Biochemist: The target is Cystatin-B from Percomorphaceae: MPNQTHRCCGGTSEVKPADQKIQDIADSVKSQVEEKAGKKYCKFLVKSYKSQVVAGTNFFMKVSVSLKEDHIHVRVFQGLPHTGGALEVHGLQESKSHHDPIEYF

The starting antibody Fv, numbered sequentially along each chain, is: VH: EVQLQQSGAELVKPGASVKLSCTASGFSIRVHQIHWVKQRPEQGLEWIGRIDLSEDYLKYDPKFQGKATITADTSSNAAYLQLSSLTSEDTAVYFCARIDTRSAYWGQGTLVTVSS VL: DIVLTQSPASLAVSLGQRATISCRASESVYYRGKNLLHWYQQKPGQPPKLLIYRASNLESGIPTRFSGSGSRTDFTLTINPVEADDVATYYCQQLKSALFAFGGGTKLEIK

Predicted structure:
Amino acid sequence: MPNQTHRCCGGTSEVKPADQKIQDIADSVKSQVEEKAGKKYCKFLVKSYKSQVVAGTNFFMKVSVSLKEDHIHVRVFQGLPHTGGALEVHGLQESKSHHDPIEYF
Amino acid sequence: EVQLQQSGAELVKPGASVKLSCTASGFSIRVHQIHWVKQRPEQGLEWIGRIDLSEDYLKYDPKFQGKATITADTSSNAAYLQLSSLTSEDTAVYFCARIDTRSAYWGQGTLVTVSS
Amino acid sequence: DIVLTQSPASLAVSLGQRATISCRASESVYYRGKNLLHWYQQKPGQPPKLLIYRASNLESGIPTRFSGSGSRTDFTLTINPVEADDVATYYCQQLKSALFAFGGGTKLEIK
Repeated sequence: MPNQTHRCCGGTSEVKPADQKIQDIADSVKSQVEEKAGKKYCKFLVKSYKSQVVAGTNFFMKVSVSLKEDHIHVRVFQGLPHTGGALEVHGLQESKSHHDPIEYF
Repeated sequence: EVQLQQSGAELVKPGASVKLSCTASGFSIRVHQIHWVKQRPEQGLEWIGRIDLSEDYLKYDPKFQGKATITADTSSNAAYLQLSSLTSEDTAVYFCARIDTRSAYWGQGTLVTVSS
Repeated sequence: DIVLTQSPASLAVSLGQRATISCRASESVYYRGKNLLHWYQQKPGQPPKLLIYRASNLESGIPTRFSGSGSRTDFTLTINPVEADDVATYYCQQLKSALFAFGGGTKLEIK
């Protein structure tokens, strides 16, 4: 179970700027997201994210998906390493802007 | 497209060591595990071990402790399998694979032949 | 850790008939609502090919005549109808334990 000292709603971390690891995660699940959304994205750049420890880790990512700065929020679960560390898209919120805060979903 | 490209066949002498490579394209080994699997001629699949760079996690089947060493390099996006103190029992095809609970992608395999 | 026992070790099936391959695990491979067991097909000179992931999910591009069933410790791969292209060795793999293990394989032949 999560044990975090500094959380916002639902036991998530503070918002963090994107790093290479989170971008690699986004890139590896891009096709799962596109399948769920029913569309292809020409841009798939993570702007920021929150994390949550849950027998594995949930990543709640703010992703820029167009040159017009359309955004989506994506929840990706990463499993524990001993089970293979699979990356699974567990949620998607479309029609976001860069101003929309990352919330639990 | 996810691909794993393995190094070419090796012919080596008993007692030597060999290092096999597995280069990933279409994904980053920084966030996916790479597994190694042995298959002797006419035999089944034997899991050797795995490397997970994101969690600094490395696991071997006890049968391969001391025989196999798995490493990886994010700059080349490649994983490696080193086999030491080779014997005829090490003659096999060695596969690298990206395996998790949703998917499995395999390299083409590398034949290692140990002969005197 | 978790041992997988496949049966039979080999079978011969007539074209158009049903083939049934069993994989039994020494302990449950159930984890967080899912059975962590894969099925592979391997033809000589080729790497294994994923057919079924998590016991019952058909991999993209695999014909619907392949199906997987079972849970926890007892799993079945069914090929119906069997076609000539299905001559291969089939392996199950568990992903529940820290040591990923394969079954011993089942060789399918026509006749």

Structural biologist: All structures and outcomes here are computed predictions, plausible but not confirmed by measurement.

Biochemist: The first mutant has HC I to T at position 99, with LC Y to H at position 31, R to N at position 32 and A to S at position 98. What happens?

Structural biologist: It scores below the start, which remains our template. Originally, LC Y31 rests against target T83, while LC R32 contacts target F77 and hydrogen-bonds to the A55 backbone. The mutant cannot be placed reliably, so its contacts are unknown.

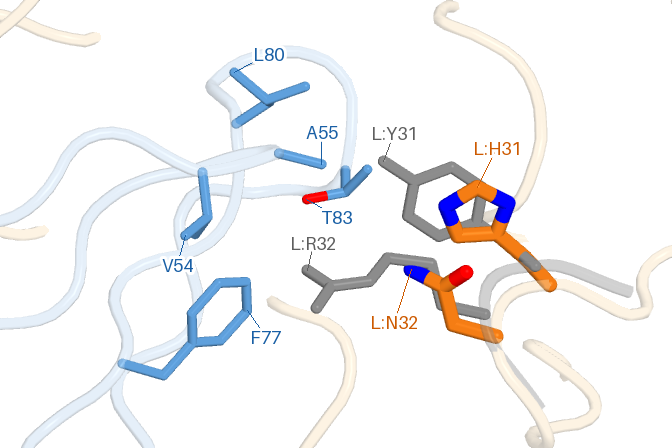
LC R to N at position 32 and Y to H at position 31, with old side chains gray, new ones orange and target residues, including A55, F77 and T83, blue. The close-ups each come from a single predicted structure, whose polar contacts are dashed; the text counts only contacts that most of the models share.

Biochemist: What about HC E to W at position 55 with LC E to D at position 59?

Structural biologist: The pair is predicted to strengthen binding and becomes the template. HC E55 meets only target P81, whereas tryptophan covers G56, L80 and P81 and hydrogen-bonds to the G79 backbone. HC S54 also gains a hydrogen bond to target K21, and HC T101 reaches target T83. LC position 59 stays out of contact, so the broad indole ring is the likelier cause.

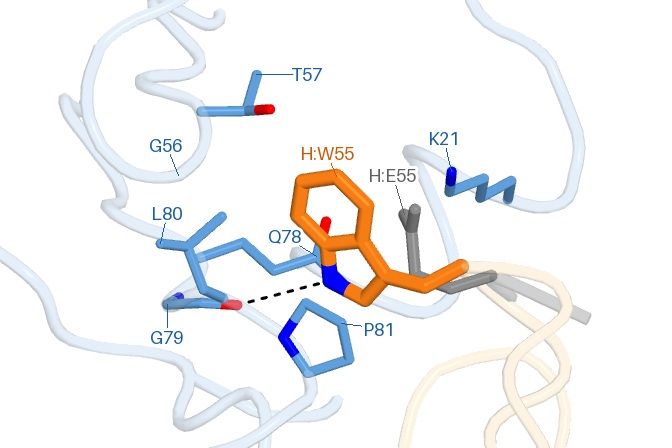
HC E to W at position 55, beside target G56, G79, L80 and P81.

Biochemist: And HC S to T at position 54 with LC L to A at position 36?

Structural biologist: That scores below the template. HC S54 hydrogen-bonds to target K21 and Q78, which threonine only grazes, and the shortened LC side chain leaves target T83. HC W55 also loses much of its hold, although LC R32 picks up target F77. Either mutation could be responsible.

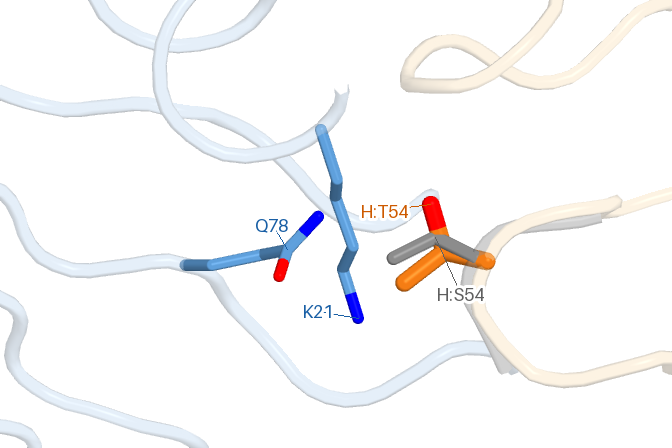
HC S to T at position 54, with target K21 and Q78.

Biochemist: What does LC F to W at position 100 do?

Structural biologist: It is predicted to strengthen binding, and it is kept. Both rings lie against target T83 and G84, but tryptophan adds a hydrogen bond to the H82 backbone. Its ring NH, which phenylalanine lacks, probably explains the gain, even as HC Y57 loses touch with target H82.

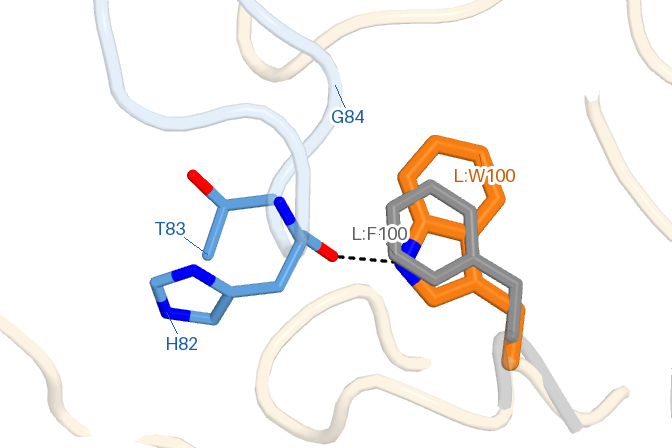
LC F to W at position 100, with target H82, T83 and G84.

Biochemist: Suppose HC takes H to N at position 32, Q to L at position 33, L to V at position 53 and W to Y at position 55?

Structural biologist: The mutant scores far below the template. There, HC H32 hydrogen-bonds to target S28, and HC Q33 and W55 to the target backbone at P81 and G79. Leucine's side chain cannot make such a bond, but with no dependable mutant structure the cause stays open.

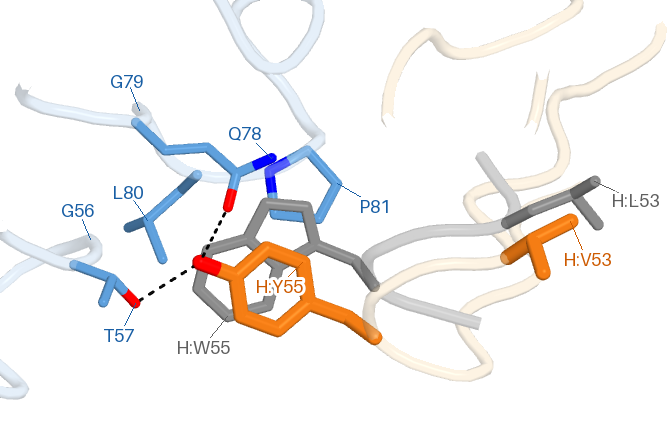
HC W to Y at position 55 and L to V at position 53, with target G56 and Q78 through P81.

Biochemist: How about HC S to R at position 28 and R to W at position 102, plus LC Y to D at position 31?

Structural biologist: This scores above the template and replaces it. HC W102 keeps the arginine's contact with target E88 and adds a hydrogen bond. HC R28 still touches target D24, without serine's hydrogen bond, and LC D31 gives up target T83. The E88 bond may outweigh those losses, though no mutation is isolated.

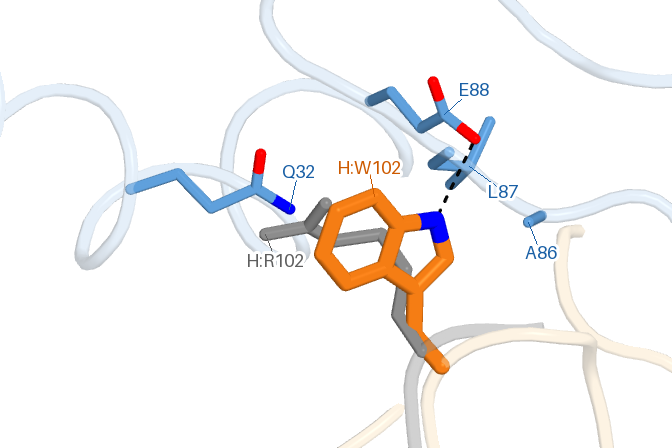
HC R to W at position 102, near target A86, L87 and E88.

Biochemist: Next is HC R to N at position 30, H to Q at position 32 and T to W at position 101, with LC L to G at position 95.

Structural biologist: These are predicted to weaken binding greatly, and no convincing complex emerges. Removing the salt bridge from HC R30 to target D24 could contribute, as could crowding where HC T101 skims target T83, A86 and E88.

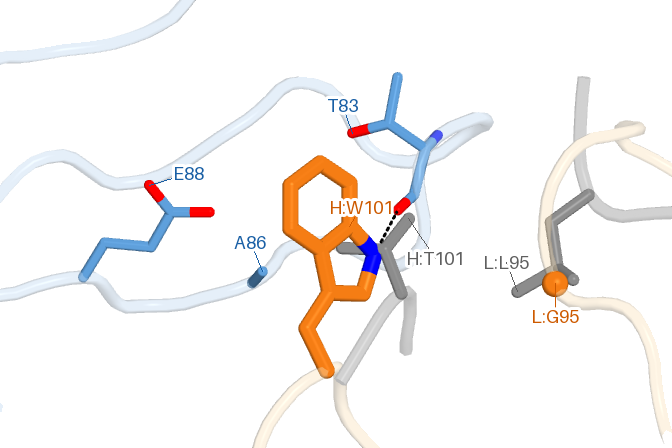
HC T to W at position 101 and LC L to G at position 95, with target T83, A86 and E88.

Biochemist: And HC H to Q at position 32 alone?

Structural biologist: It scores below the template. Histidine sits against target S28 and hydrogen-bonds to it, while glutamine contacts L87 instead. The bond between HC W102 and target E88 also disappears. The compact imidazole seems better shaped to hold this helix.

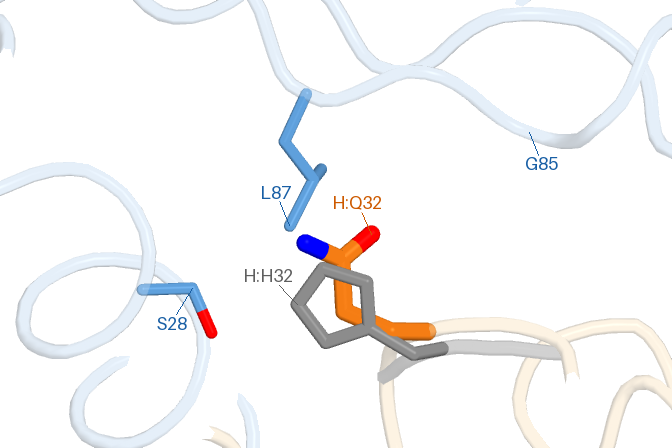
HC H to Q at position 32, with target S28 and L87.

Biochemist: What of HC R to K at position 28 and R to W at position 50, with LC R to L at position 32?

Structural biologist: They are predicted to weaken binding sharply. In the template, HC R28 touches target D24, and HC R50 hydrogen-bonds to the target backbone at P81 and H82. A rigid tryptophan might not fit beside that loop, but the mutant's placement is too uncertain to tell.

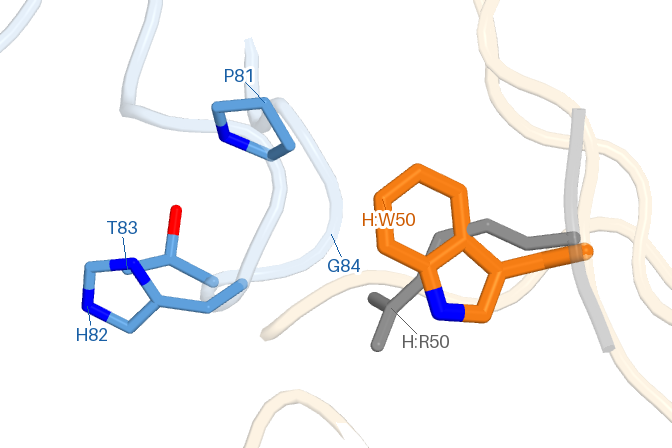
HC R to W at position 50, beside target P81 through G84.

Biochemist: Then HC Y to S at position 57 with LC L to H at position 95?

Structural biologist: The pair scores below the template. Local contacts explain little: serine still meets target P81, and histidine brushes H82 and T83 as leucine does. The effect may be indirect, since HC R50 loses target H82 and LC L36 loses target T83.

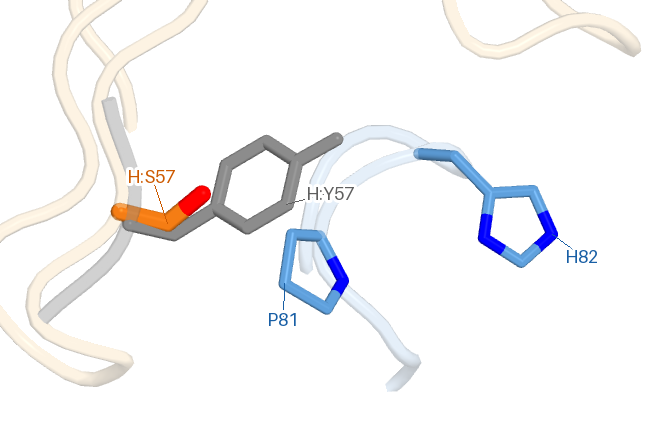
HC Y to S at position 57, with target P81 and H82.

Biochemist: How does HC D to E at position 52 fare, alongside LC K to R at position 34 and L to P at position 36?

Structural biologist: It scores far below the template. LC K34's salt bridge to target E88 and LC L36's contact with target T83 both vanish, while the longer HC E52 makes only glancing contacts. Proline may distort the LC loop, though its share is unknown.

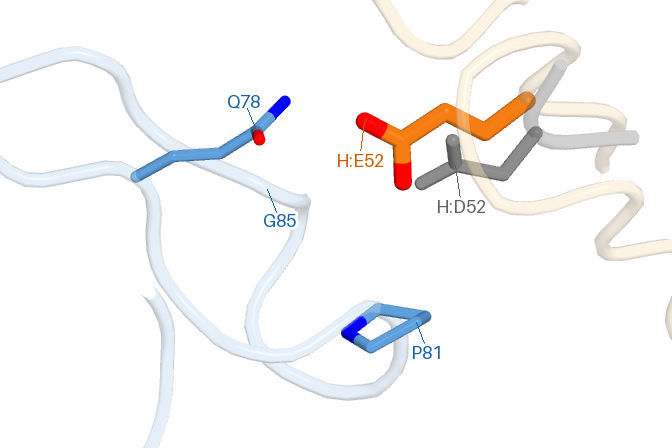
HC D to E at position 52, near target Q78, P81 and G85.

Biochemist: Consider HC V to I at position 31 and Y to M at position 57, with LC A to L at position 98.

Structural biologist: Binding is predicted to weaken markedly. HC I31 keeps valine's contacts with target D24 and I25 but loses L87, and other HC residues let go of target Q20 and S28. HC M57 retains target P81, and LC L98 settles against target H82, so I suspect the trouble lies along the helix.

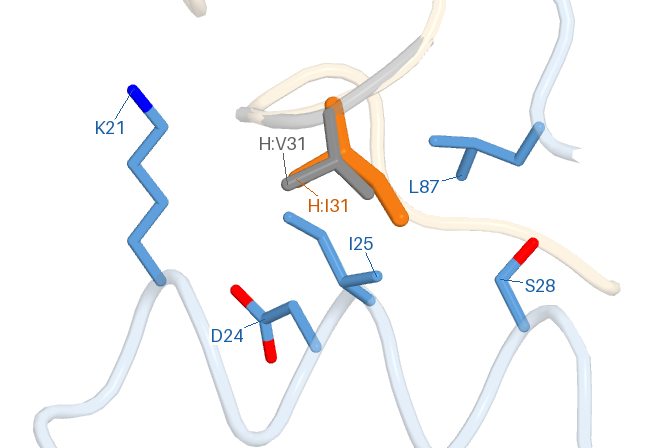
HC V to I at position 31, with target D24, I25, S28 and L87.

Biochemist: What about HC I to V at position 29, R to P at position 50 and T to G at position 101, with LC R to G at position 32?

Structural biologist: That scores above the template, and all four are carried forward. HC P50 gives up arginine's hydrogen bonds to the target backbone at P81 and H82, while HC Y57 regains target H82. The other mutated residues make little or no contact before or after. Smaller side chains may let the loop settle, but the contacts do not really explain the gain.

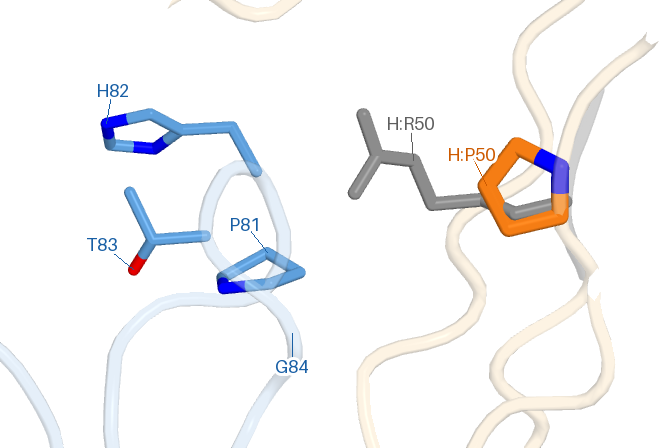
HC R to P at position 50, beside target P81 through G84.

Biochemist: And HC R to Y at position 28 with HC D to L at position 100?

Structural biologist: Together they score far below the template. Tyrosine preserves the contact with target D24, while leucine keeps A86 but loses G84. HC W102's bond to target E88 goes too, as do LC contacts with target T83. The aspartate may help organize this region.

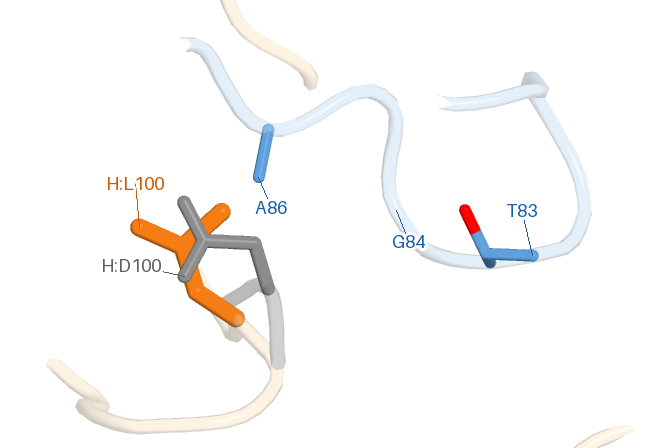
HC D to L at position 100, with target T83, G84 and A86.

Biochemist: What follows from HC R to H at position 28 and Y to V at position 57, plus LC A to R at position 98?

Structural biologist: They are predicted to weaken binding severely, leaving no trustworthy arrangement. HC Y57 normally spans target P81 and H82, and LC A98 lies just beside that histidine. Losing the ring or introducing a long, charged side chain could disturb the fit.

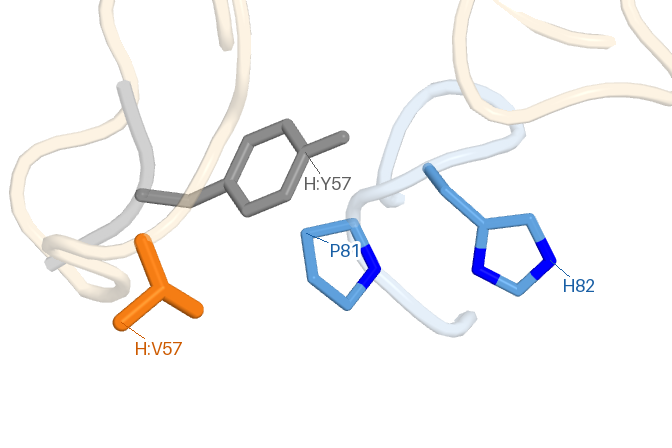
HC Y to V at position 57, laid onto the template's pose, with target P81 and H82.

Biochemist: Take HC S to K at position 54 and Y to P at position 57, with LC L to Y at positions 36 and 95.

Structural biologist: The result scores far below the template. It replaces HC S54, which bonds to target K21 and Q78, along with side chains lining target P81 through T83. Added bulk and a constrained backbone are plausible causes, but the new contacts cannot be resolved.

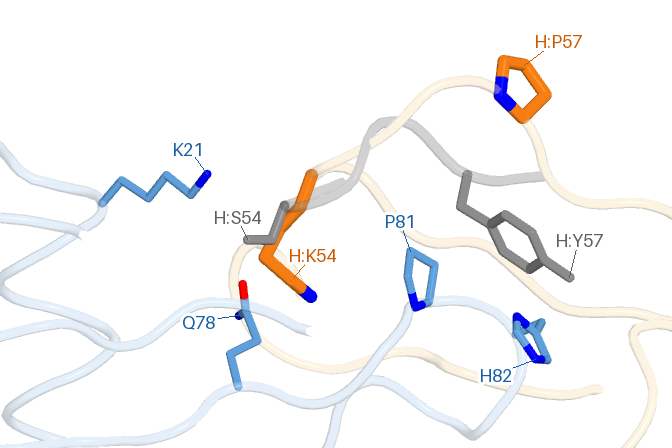
HC S to K at position 54 and Y to P at position 57, with target K21, Q78, P81 and H82.

Biochemist: And HC R to W at position 30?

Structural biologist: By itself, it is predicted to weaken binding greatly. Tryptophan lies along target K21, D24 and I25 and hydrogen-bonds to D24, but cannot reproduce arginine's salt bridge. HC S54 also loses its bonds to target K21. A flexible positive side chain apparently suits this spot better than an aromatic one.

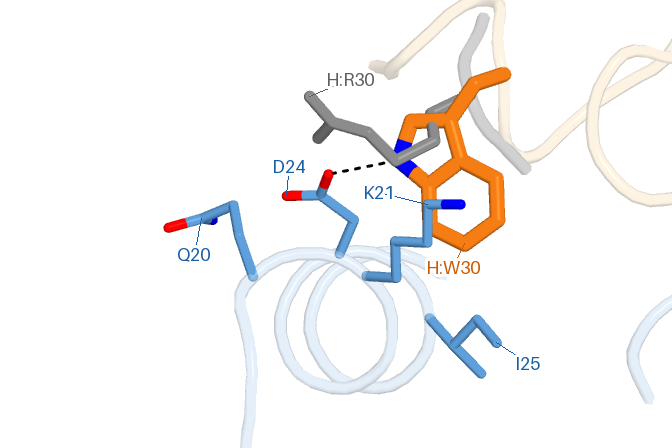
HC R to W at position 30, with target Q20, K21, D24 and I25.

Biochemist: Which design is best overall?

Structural biologist: The current template, which scores far above the start and has a confidently predicted interface. It carries HC R28, V29, P50, W55, G101 and W102, and LC D31, G32, D59 and W100: VH: EVQLQQSGAELVKPGASVKLSCTASGFRVRVHQIHWVKQRPEQGLEWIGPIDLSWDYLKYDPKFQGKATITADTSSNAAYLQLSSLTSEDTAVYFCARIDGWSAYWGQGTLVTVSS VL: DIVLTQSPASLAVSLGQRATISCRASESVYDGGKNLLHWYQQKPGQPPKLLIYRASNLDSGIPTRFSGSGSRTDFTLTINPVEADDVATYYCQQLKSALWAFGGGTKLEIK

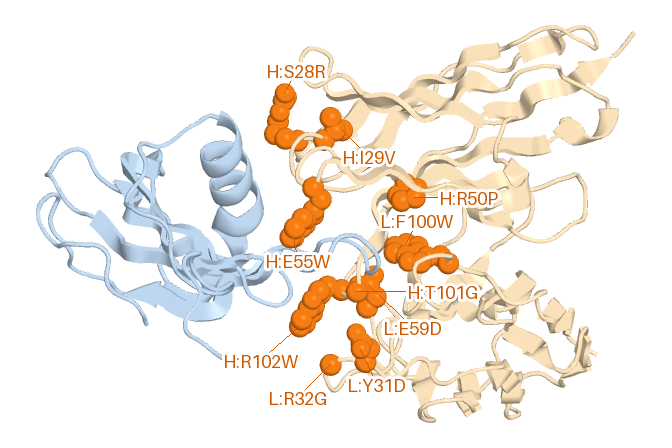
The final complex, with the target pale blue, the binder pale orange and side chains that differ from the start as orange spheres.

Biochemist: So what does this target want from a binder?

Structural biologist: Along the target helix, the predictions favor a positive HC R30 opposite D24, a compact hydrophobic HC V31 against I25, and hydrogen bonds from HC H32 to S28 and from a small HC S54 to K21.

Across target G79 through E88, they favor tryptophans that both pack and hydrogen-bond: LC W100 most clearly, and probably HC W55 and W102. Polar HC Q33 and D100, aromatic HC Y57 and aliphatic LC L36 line the target loop.

They disfavor trading the HC R30 salt bridge for a ring, or HC H32 for glutamine. More tentatively, since these come with other mutations, they disfavor enlarging HC V31 or S54, putting tryptophan at HC position 50, or replacing the residues that line the loop.